# A nanobody against Hsp15, one round at a time

The surface in front of us is a short helical stretch running into a strand, with loops alongside. It offers hydrophobic side chains, exposed backbone and a pair of aspartates. It belongs to the ribosome-associated heat shock protein Hsp15 from Bacteroidota, and our binder is a nanobody.

The target sequence: MSESKRIDKWLWSVRIFKTRSLATEACKGGKVKLNGDPVKPARELKAGDEISFKQSIITRTVKVLAFPPSRVAAKLVAGFMDDLTPAEEYQRLKDMRELGPSVFHTGKGRPTKRNRRKLDNLF

The starting binder: QWQLVESGGGLVQAGGSLRLSCTASGFTVGLVLSGWYRQTAGNEREWVAFIASDGSTLYADSVKGRFTISRDNAKNTVYLQMNSLKPEDTAVYYCAAKEEGGLRASWGQGTPVTVSS

In silico complex, binder last:
Amino acid sequence: MSESKRIDKWLWSVRIFKTRSLATEACKGGKVKLNGDPVKPARELKAGDEISFKQSIITRTVKVLAFPPSRVAAKLVAGFMDDLTPAEEYQRLKDMRELGPSVFHTGKGRPTKRNRRKLDNLF
Amino acid sequence: QWQLVESGGGLVQAGGSLRLSCTASGFTVGLVLSGWYRQTAGNEREWVAFIASDGSTLYADSVKGRFTISRDNAKNTVYLQMNSLKPEDTAVYYCAAKEEGGLRASWGQGTPVTVSS
Repeated sequence: MSESKRIDKWLWSVRIFKTRSLATEACKGGKVKLNGDPVKPARELKAGDEISFKQSIITRTVKVLAFPPSRVAAKLVAGFMDDLTPAEEYQRLKDMRELGPSVFHTGKGRPTKRNRRKLDNLF
Repeated sequence: QWQLVESGGGLVQAGGSLRLSCTASGFTVGLVLSGWYRQTAGNEREWVAFIASDGSTLYADSVKGRFTISRDNAKNTVYLQMNSLKPEDTAVYYCAAKEEGGLRASWGQGTPVTVSS
């Protein structure tokens, strides 16, 4: 039985969660899906499994490539997963950061002339 | 576009050495994460060693101290020096590369390595 194949440990190892306890709690709380379904934190992963989770305002989806023995440095994380997140999700995050929260939070009124140009450039 | 071609595999006696090469085209190996994986029949592919753009390396526990990953930027090539080979190292070895914030890896075709007793 490989400890490194538990979904909660894997999520921590690839730096999706800052601590293993946060990864465990996210699984228990239904915030992590494995192949579209809620998952228990001890669930054993396989290469090719797809995991989705909420991060900021977007939902990320990753494919498991391999199983690190422990938490890895950020520059090496990409070797353990492929990112399957639709480009539109990343575009939503970019739009929020460039246009500021007030454009998205208030929902009031028409975009200003400046904000309209930024939105148009992003389409 | 991104292409990776492995070479250097073959048959070797236990205790021997091999050097695998992975020549890249369509991108610069020094700017990406590169690595080696291996797969035996009927099993999942497993990671072996990675080298990041800044030169940082990571090794699977089963190969630490015996295998060394390196690269030659002038030849756009990643190497895996495999020393003190064991029959358990018998596998098809695959090279892969990916931008460190990138979505998907590009893979080579694989090069078989057989370590006989």

All the structures and binding outcomes here come from computation, not measurement. Numbering runs sequentially along each chain, without an antibody scheme. Each round makes substitutions in the best binder so far, which we call the parent sequence.

## CDR3 and the end of the target helix

We begin with K to R at position 98, in CDR3. The predicted effect on the binder's hold: much tighter. Like the lysine, R98 rests against target A78, hydrogen-bonds to the backbone of A78 and M81, and forms a salt bridge with D82. The partners are unchanged, but arginine's broad guanidinium group may serve them together with better geometry. We carry R98 forward.

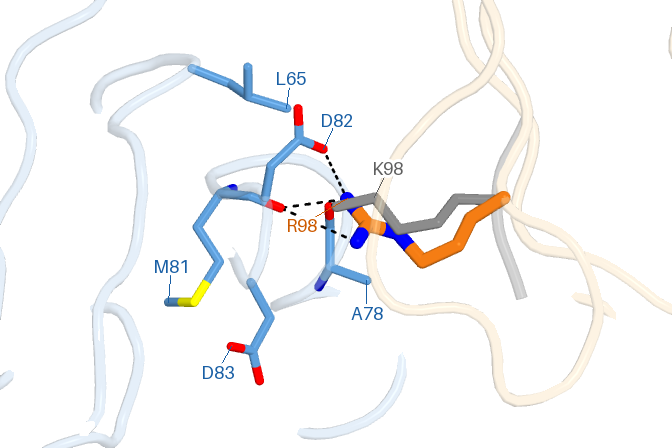
K to R at position 98, with the old side chain gray, the new one orange, and target residues including A78, M81 and D82 blue. The close-ups each come from a single predicted structure, whose polar contacts are dashed; the discussion ignores those that don't recur across predictions.

Relative to this parent, S to D at position 56 with R to Y at position 98 greatly weakens the predicted association. No reliable binding arrangement emerges. Tyrosine cannot keep the salt bridge to target D82, a plausible cause, though the new charge where S56 grazes target K75 and L76 may also matter.

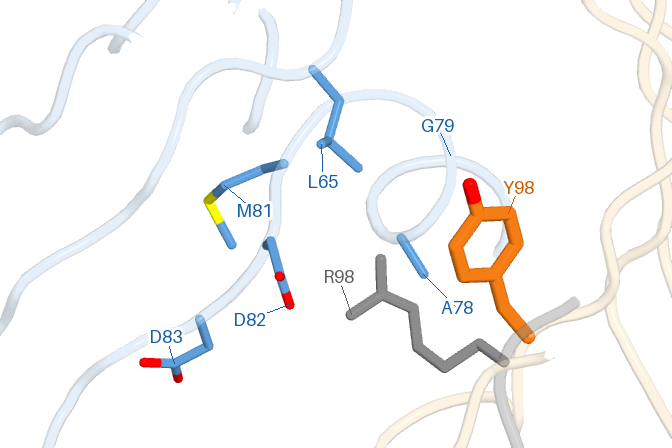
R to Y at position 98, with target A78, M81 and D82.

The variant with V to I at position 29, L to F at position 33 and R to Q at position 98 is predicted to bind far more weakly than the parent. Its placement is uncertain. In the parent, V29 has no stable contact and L33 lies against target A78 and L76. We can suspect the lost charge at 98, but this round cannot isolate it.

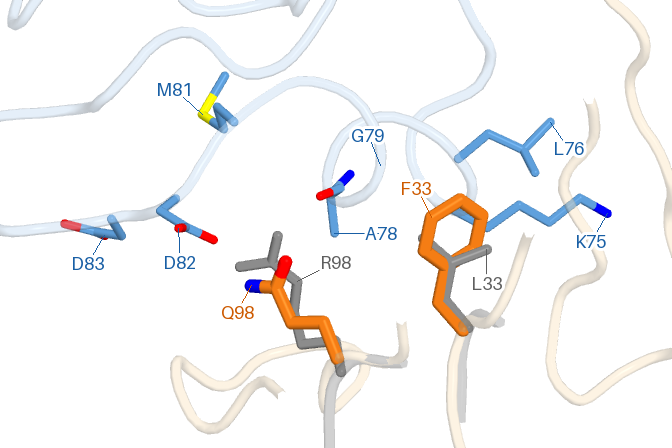
R to Q at position 98 and L to F at position 33, overlaid on the parent's pose near target L76, A78 and D82.

## The helix face and the neighboring strand

With L to F at position 58, in CDR2, binding is expected to decrease relative to the parent. Leucine touches target L76 and F80, whereas the ring touches K75 and L76, and binder D54 loses its contact with K75. The larger side chain seems to fit this spot less well and to disturb a neighbor.

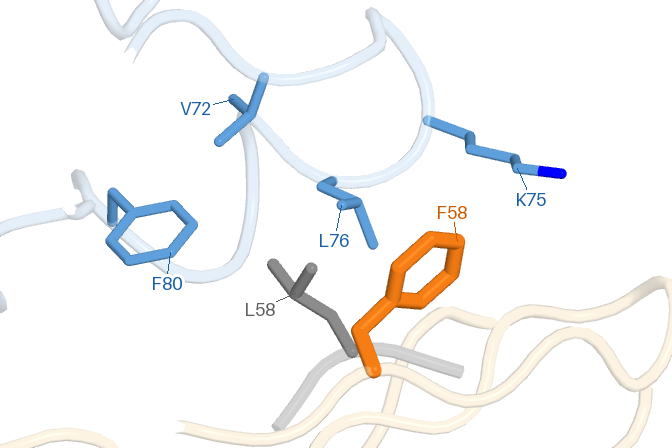
L to F at position 58, with target K75, L76 and F80.

With R to E at position 98, the predicted affinity sinks far below the parent's. The links to target A78, M81 and D82 disappear, and the binder sits differently, with E98 against target M96. The chemistry suggests why: glutamate would repel D82 and cannot donate hydrogen bonds to backbone carbonyls.

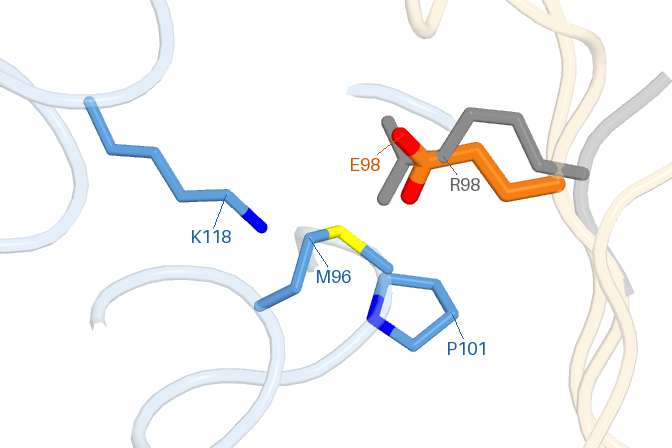
R to E at position 98, with the parent overlaid on the variant's pose near target M96, P101 and K118.

Next we check F to L at position 50 with R to D at position 104, and the computed result looks like a major downgrade. The variant has no dependable pose. In the parent, F50 covers target G79 and F80, while R104 lies along D82 and L84. Losing the ring could leave a gap, and an aspartate could repel D82; either or both may be responsible.

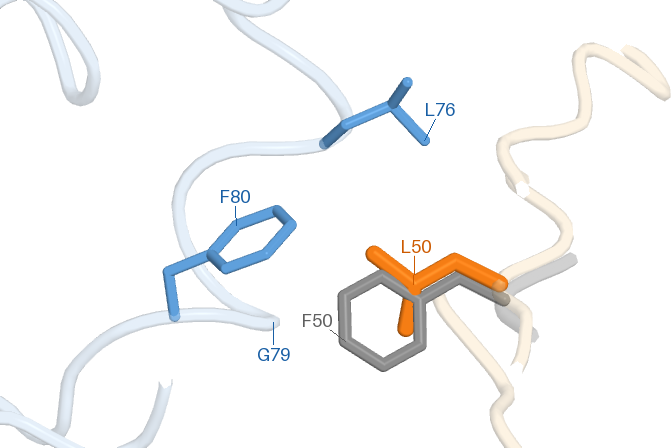
F to L at position 50, with target L76, G79 and F80.

Now take A to V at position 52 with L to P at position 58. The predicted hold: neither tighter nor looser. V52 reaches target K75, which alanine only brushes, while P58 keeps L76 but gives up F80. Binder L33 trades target A78 for G79, and binder E44 and W47 lose some contact with the target's loops. Gains and losses may cancel, so losing F80 at position 58 need not be decisive. The parent sequence stays.

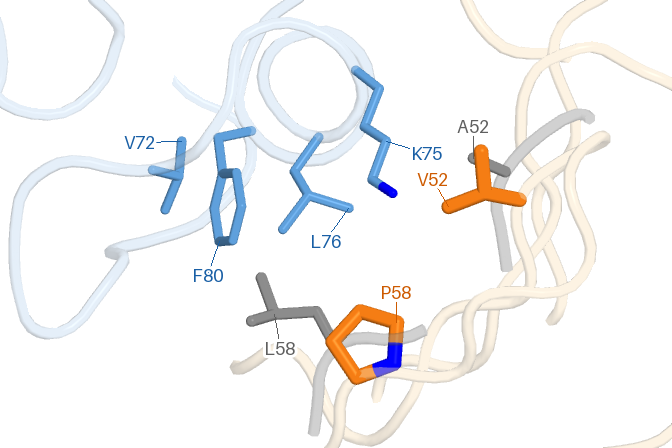
L to P at position 58 and A to V at position 52, with target K75, L76 and F80.

## Around target A78 and G79

Relative to the parent, L to F at position 33, S to T at position 34 and A to N at position 105 together strengthen the predicted association. F33 retains target L76 and A78 and extends to G79, which binder Y37 now also presses against. N105 keeps its backbone hydrogen bond to target D82 and adds a bond to the backbone of A78. T34 has no lasting contact.

Glycine leaves room for a flat ring, and an amide suits exposed backbone, so both F33 and N105 could contribute. We cannot divide the credit, and all three substitutions go forward.

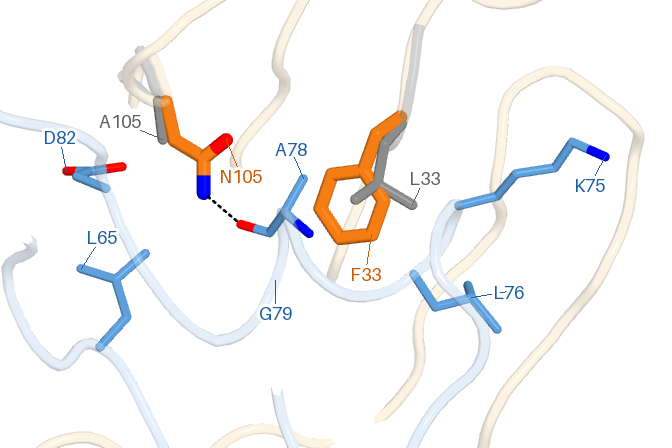
L to F at position 33 and A to N at position 105, with target A78, G79 and D82.

The variant with V to I at position 29, S to T at position 56 and N to F at position 105 is expected to bind much more weakly than the new parent. I29 makes no stable contact, and T56 meets target K75. F105 settles against L65, A78 and G79 but loses the hydrogen bonds to A78 and D82. Binder Y37 and W107 also lose their packing against target G79 and L65, respectively. The new hydrophobic contact may be a poor trade for those polar bonds.

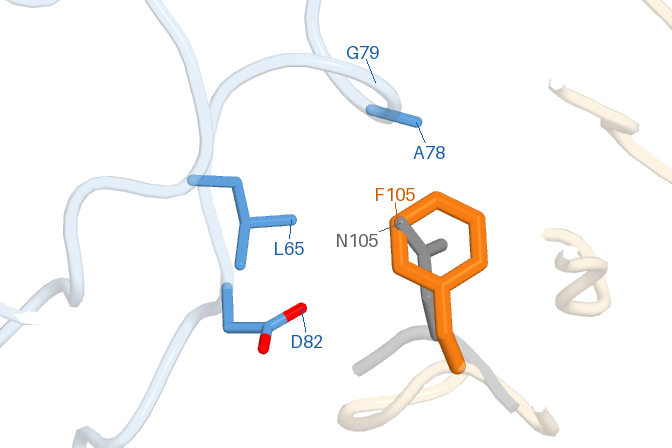
N to F at position 105, with target L65, A78, G79 and D82.

## The CDR2 and CDR3 flanks

With S to R at position 56 alone, binding is expected to fall sharply relative to the parent. Serine only skims target L76, and the variant cannot be placed reliably, so the contacts do not explain this. Arginine's bulk, or its charge near target K75, is a possible cause.

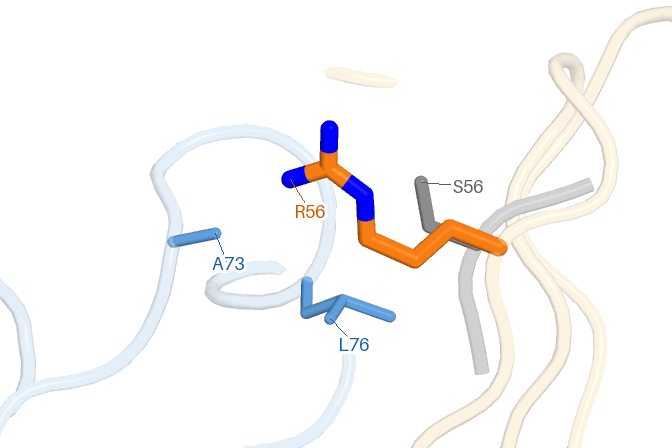
S to R at position 56, overlaid on the parent's pose beside target A73 and L76.

With F to H at position 50, A to L at position 52 and R to G at position 104, the computed affinity drops far below the parent's. No clear complex emerges, so we reason from the old contacts. Histidine brings polarity to target G79 and F80, leucine adds bulk where alanine now meets K75 and L76, and glycine removes the side chain lying along D82 and L84.

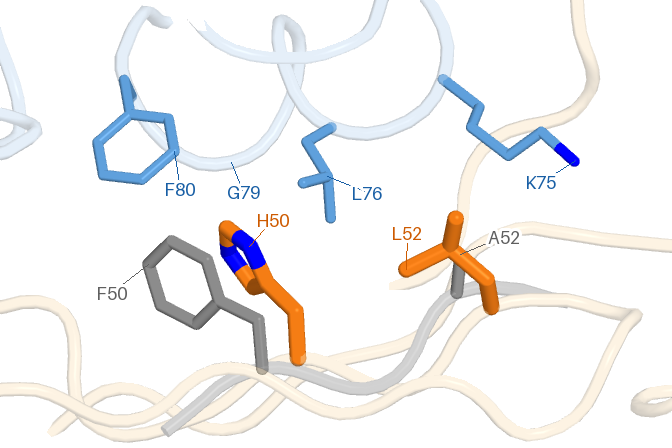
F to H at position 50 and A to L at position 52, with target K75, L76, G79 and F80.

We then check A to W at position 52, L to K at position 103 and R to K at position 104; in silico, this looks like a steep downgrade. Again the pose is unresolved. Tryptophan may crowd target K75 and L76. The lysines could disturb L103's backbone pairing with target D83 and R104's contacts beside it, but we cannot separate these effects.

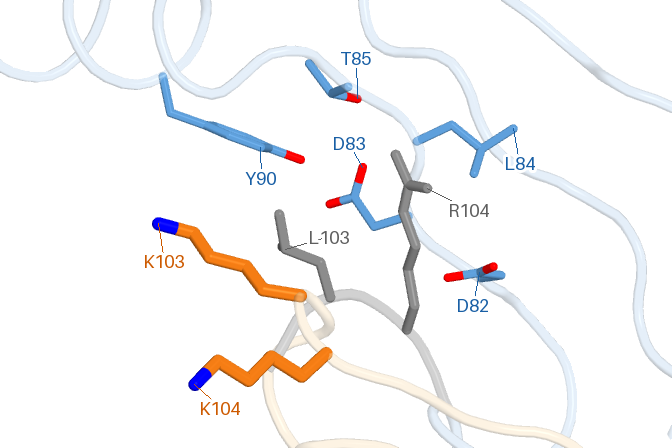
L to K at position 103 and R to K at position 104, with target D82, D83, L84 and Y90.

Now consider F to Q at position 33, R to V at position 98 and R to H at position 104. The modelled hold: much looser. The binder shifts, with Q33 hydrogen-bonding to the backbone of target L76 and G79, and H104 bonding to D82. V98 merely touches A78, without arginine's hydrogen bonds or salt bridge. The new polar contacts apparently do not make up for what is lost.

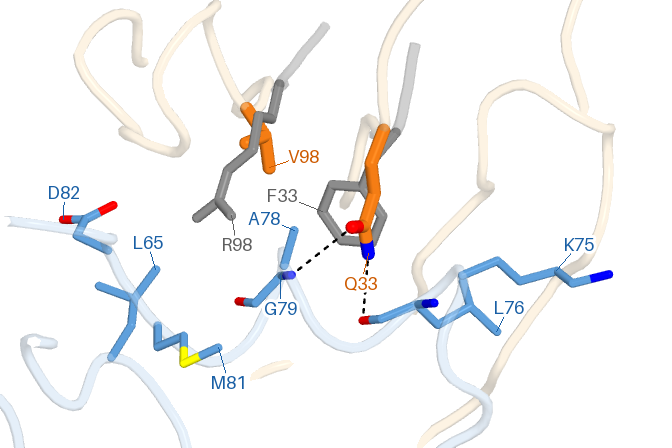
F to Q at position 33 and R to V at position 98, with target L76, A78, G79 and D82.

## The binder loops around the helix

Relative to the parent, A to F at position 52 greatly weakens the predicted association. Alanine's methyl group fits against target K75 and L76, and with a ring there, no convincing pose appears. This single substitution suggests limited room, consistent with the leucine and tryptophan rounds and with the tolerance of the smaller valine.

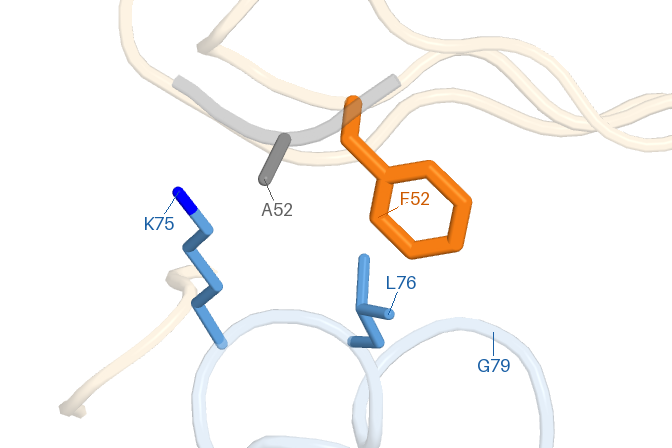
A to F at position 52, with target K75, L76 and G79.

The variant with V to G at position 29 and S to G at position 53 is predicted to bind more strongly than the parent. Neither position touches the target steadily, before or after. Binder F33 and L58 even lose contact with target L76, and binder E44 loses packing against A47, so the contacts do not explain the gain. Perhaps glycine lets the loops adopt less strained shapes. Both substitutions enter the parent sequence.

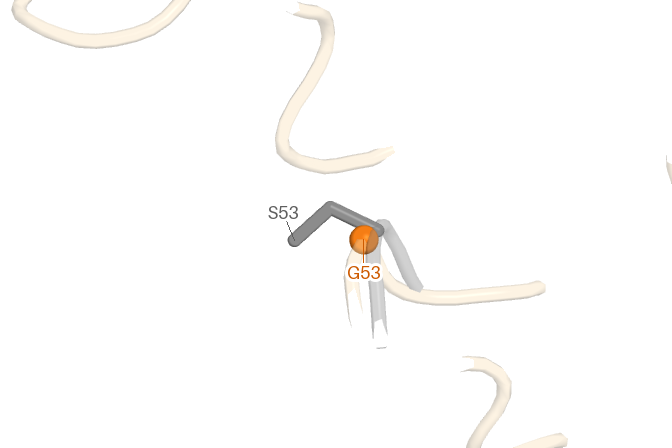
S to G at position 53, with no target residue near enough to draw.

With F to Q at position 33 and A to R at position 52, binding is expected to decrease greatly from this parent. Q33 only brushes the helix where the ring covered target A78 and G79. R52 still meets K75 and L76, but brings its positive charge close to K75, which binder D54 no longer contacts. Lost packing and repulsion plausibly outweigh new CDR3 hydrogen bonds to target D82 and D83.

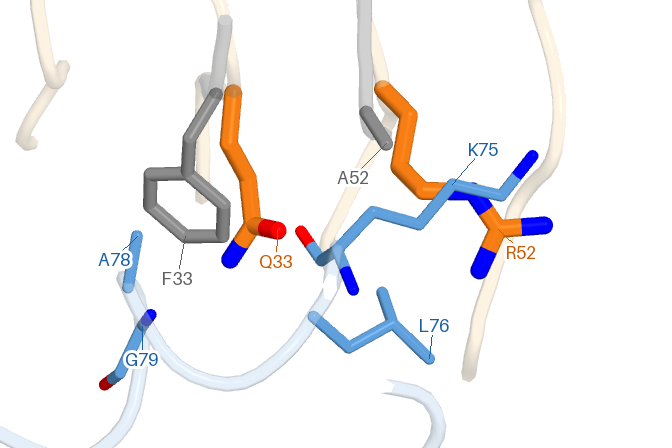
F to Q at position 33 and A to R at position 52, with target K75, L76, A78 and G79.

With F to Y at position 50, R to T at position 98 and N to Q at position 105, the predicted affinity sinks far below the parent's. We have no trustworthy pose to inspect. Threonine cannot reproduce arginine's salt bridge to target D82, but the added hydroxyl near G79 and F80, or the longer amide near A78, could also interfere.

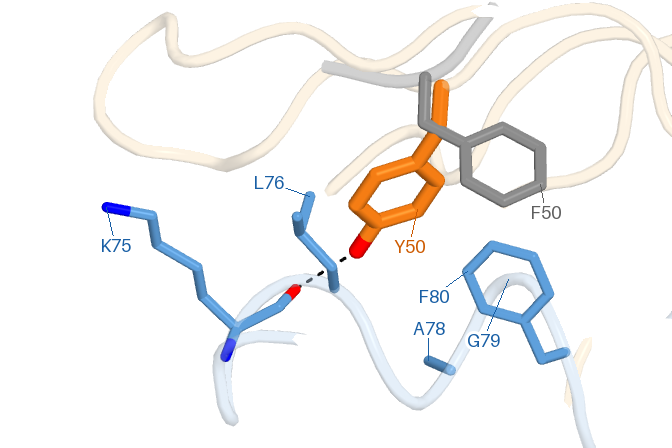
F to Y at position 50, with target L76, G79 and F80.

## The whole interface

The best design comes from round 15 and is predicted to bind far better than the start. It carries the new residues G29, F33, T34, G53, R98 and N105.

Its sequence: QWQLVESGGGLVQAGGSLRLSCTASGFTGGLVFTGWYRQTAGNEREWVAFIAGDGSTLYADSVKGRFTISRDNAKNTVYLQMNSLKPEDTAVYYCAAREEGGLRNSWGQGTPVTVSS

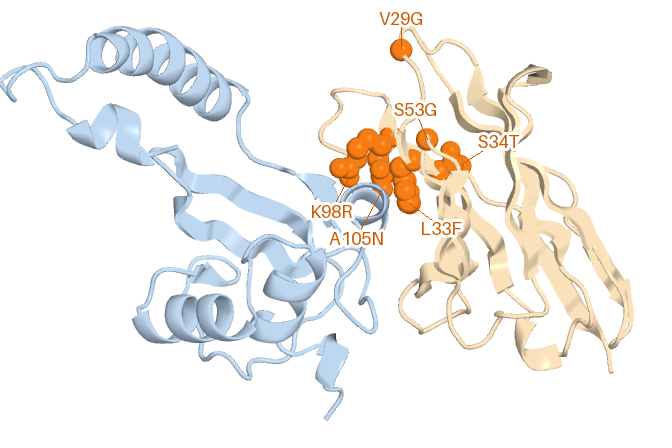
The final complex, with the target pale blue, the binder pale orange, and side chains that differ from the start as orange spheres.

So what does this target want? Most clearly, the predictions favor arginine at binder position 98, a long, positive hydrogen-bond donor joining target A78, M81 and D82. Lysine does much less well, and every variant with a neutral or acidic residue there fares badly. Nearby, binder L103 pairs with the backbone of target D83, R104 lies along D82 and L84, and the small amide N105 bonds to A78, although these positions are tested only in combinations.

Over target G79, the favored design places aromatic rings at 33 and 50, supported by framework Y37, while framework W47 and E44 bond to the target's loops. In CDR2, the predictions favor small residues at 52 and 56 and leucine over phenylalanine at 58, with D54 forming a salt bridge to target K75. Glycines at 29 and 53 are favored as a pair, for reasons that remain uncertain.

The predictions steer us away from bulk or positive charge beside target K75, away from exchanging the hydrogen bonds at binder position 105 for hydrophobic contact, and above all away from giving up the arginine at 98.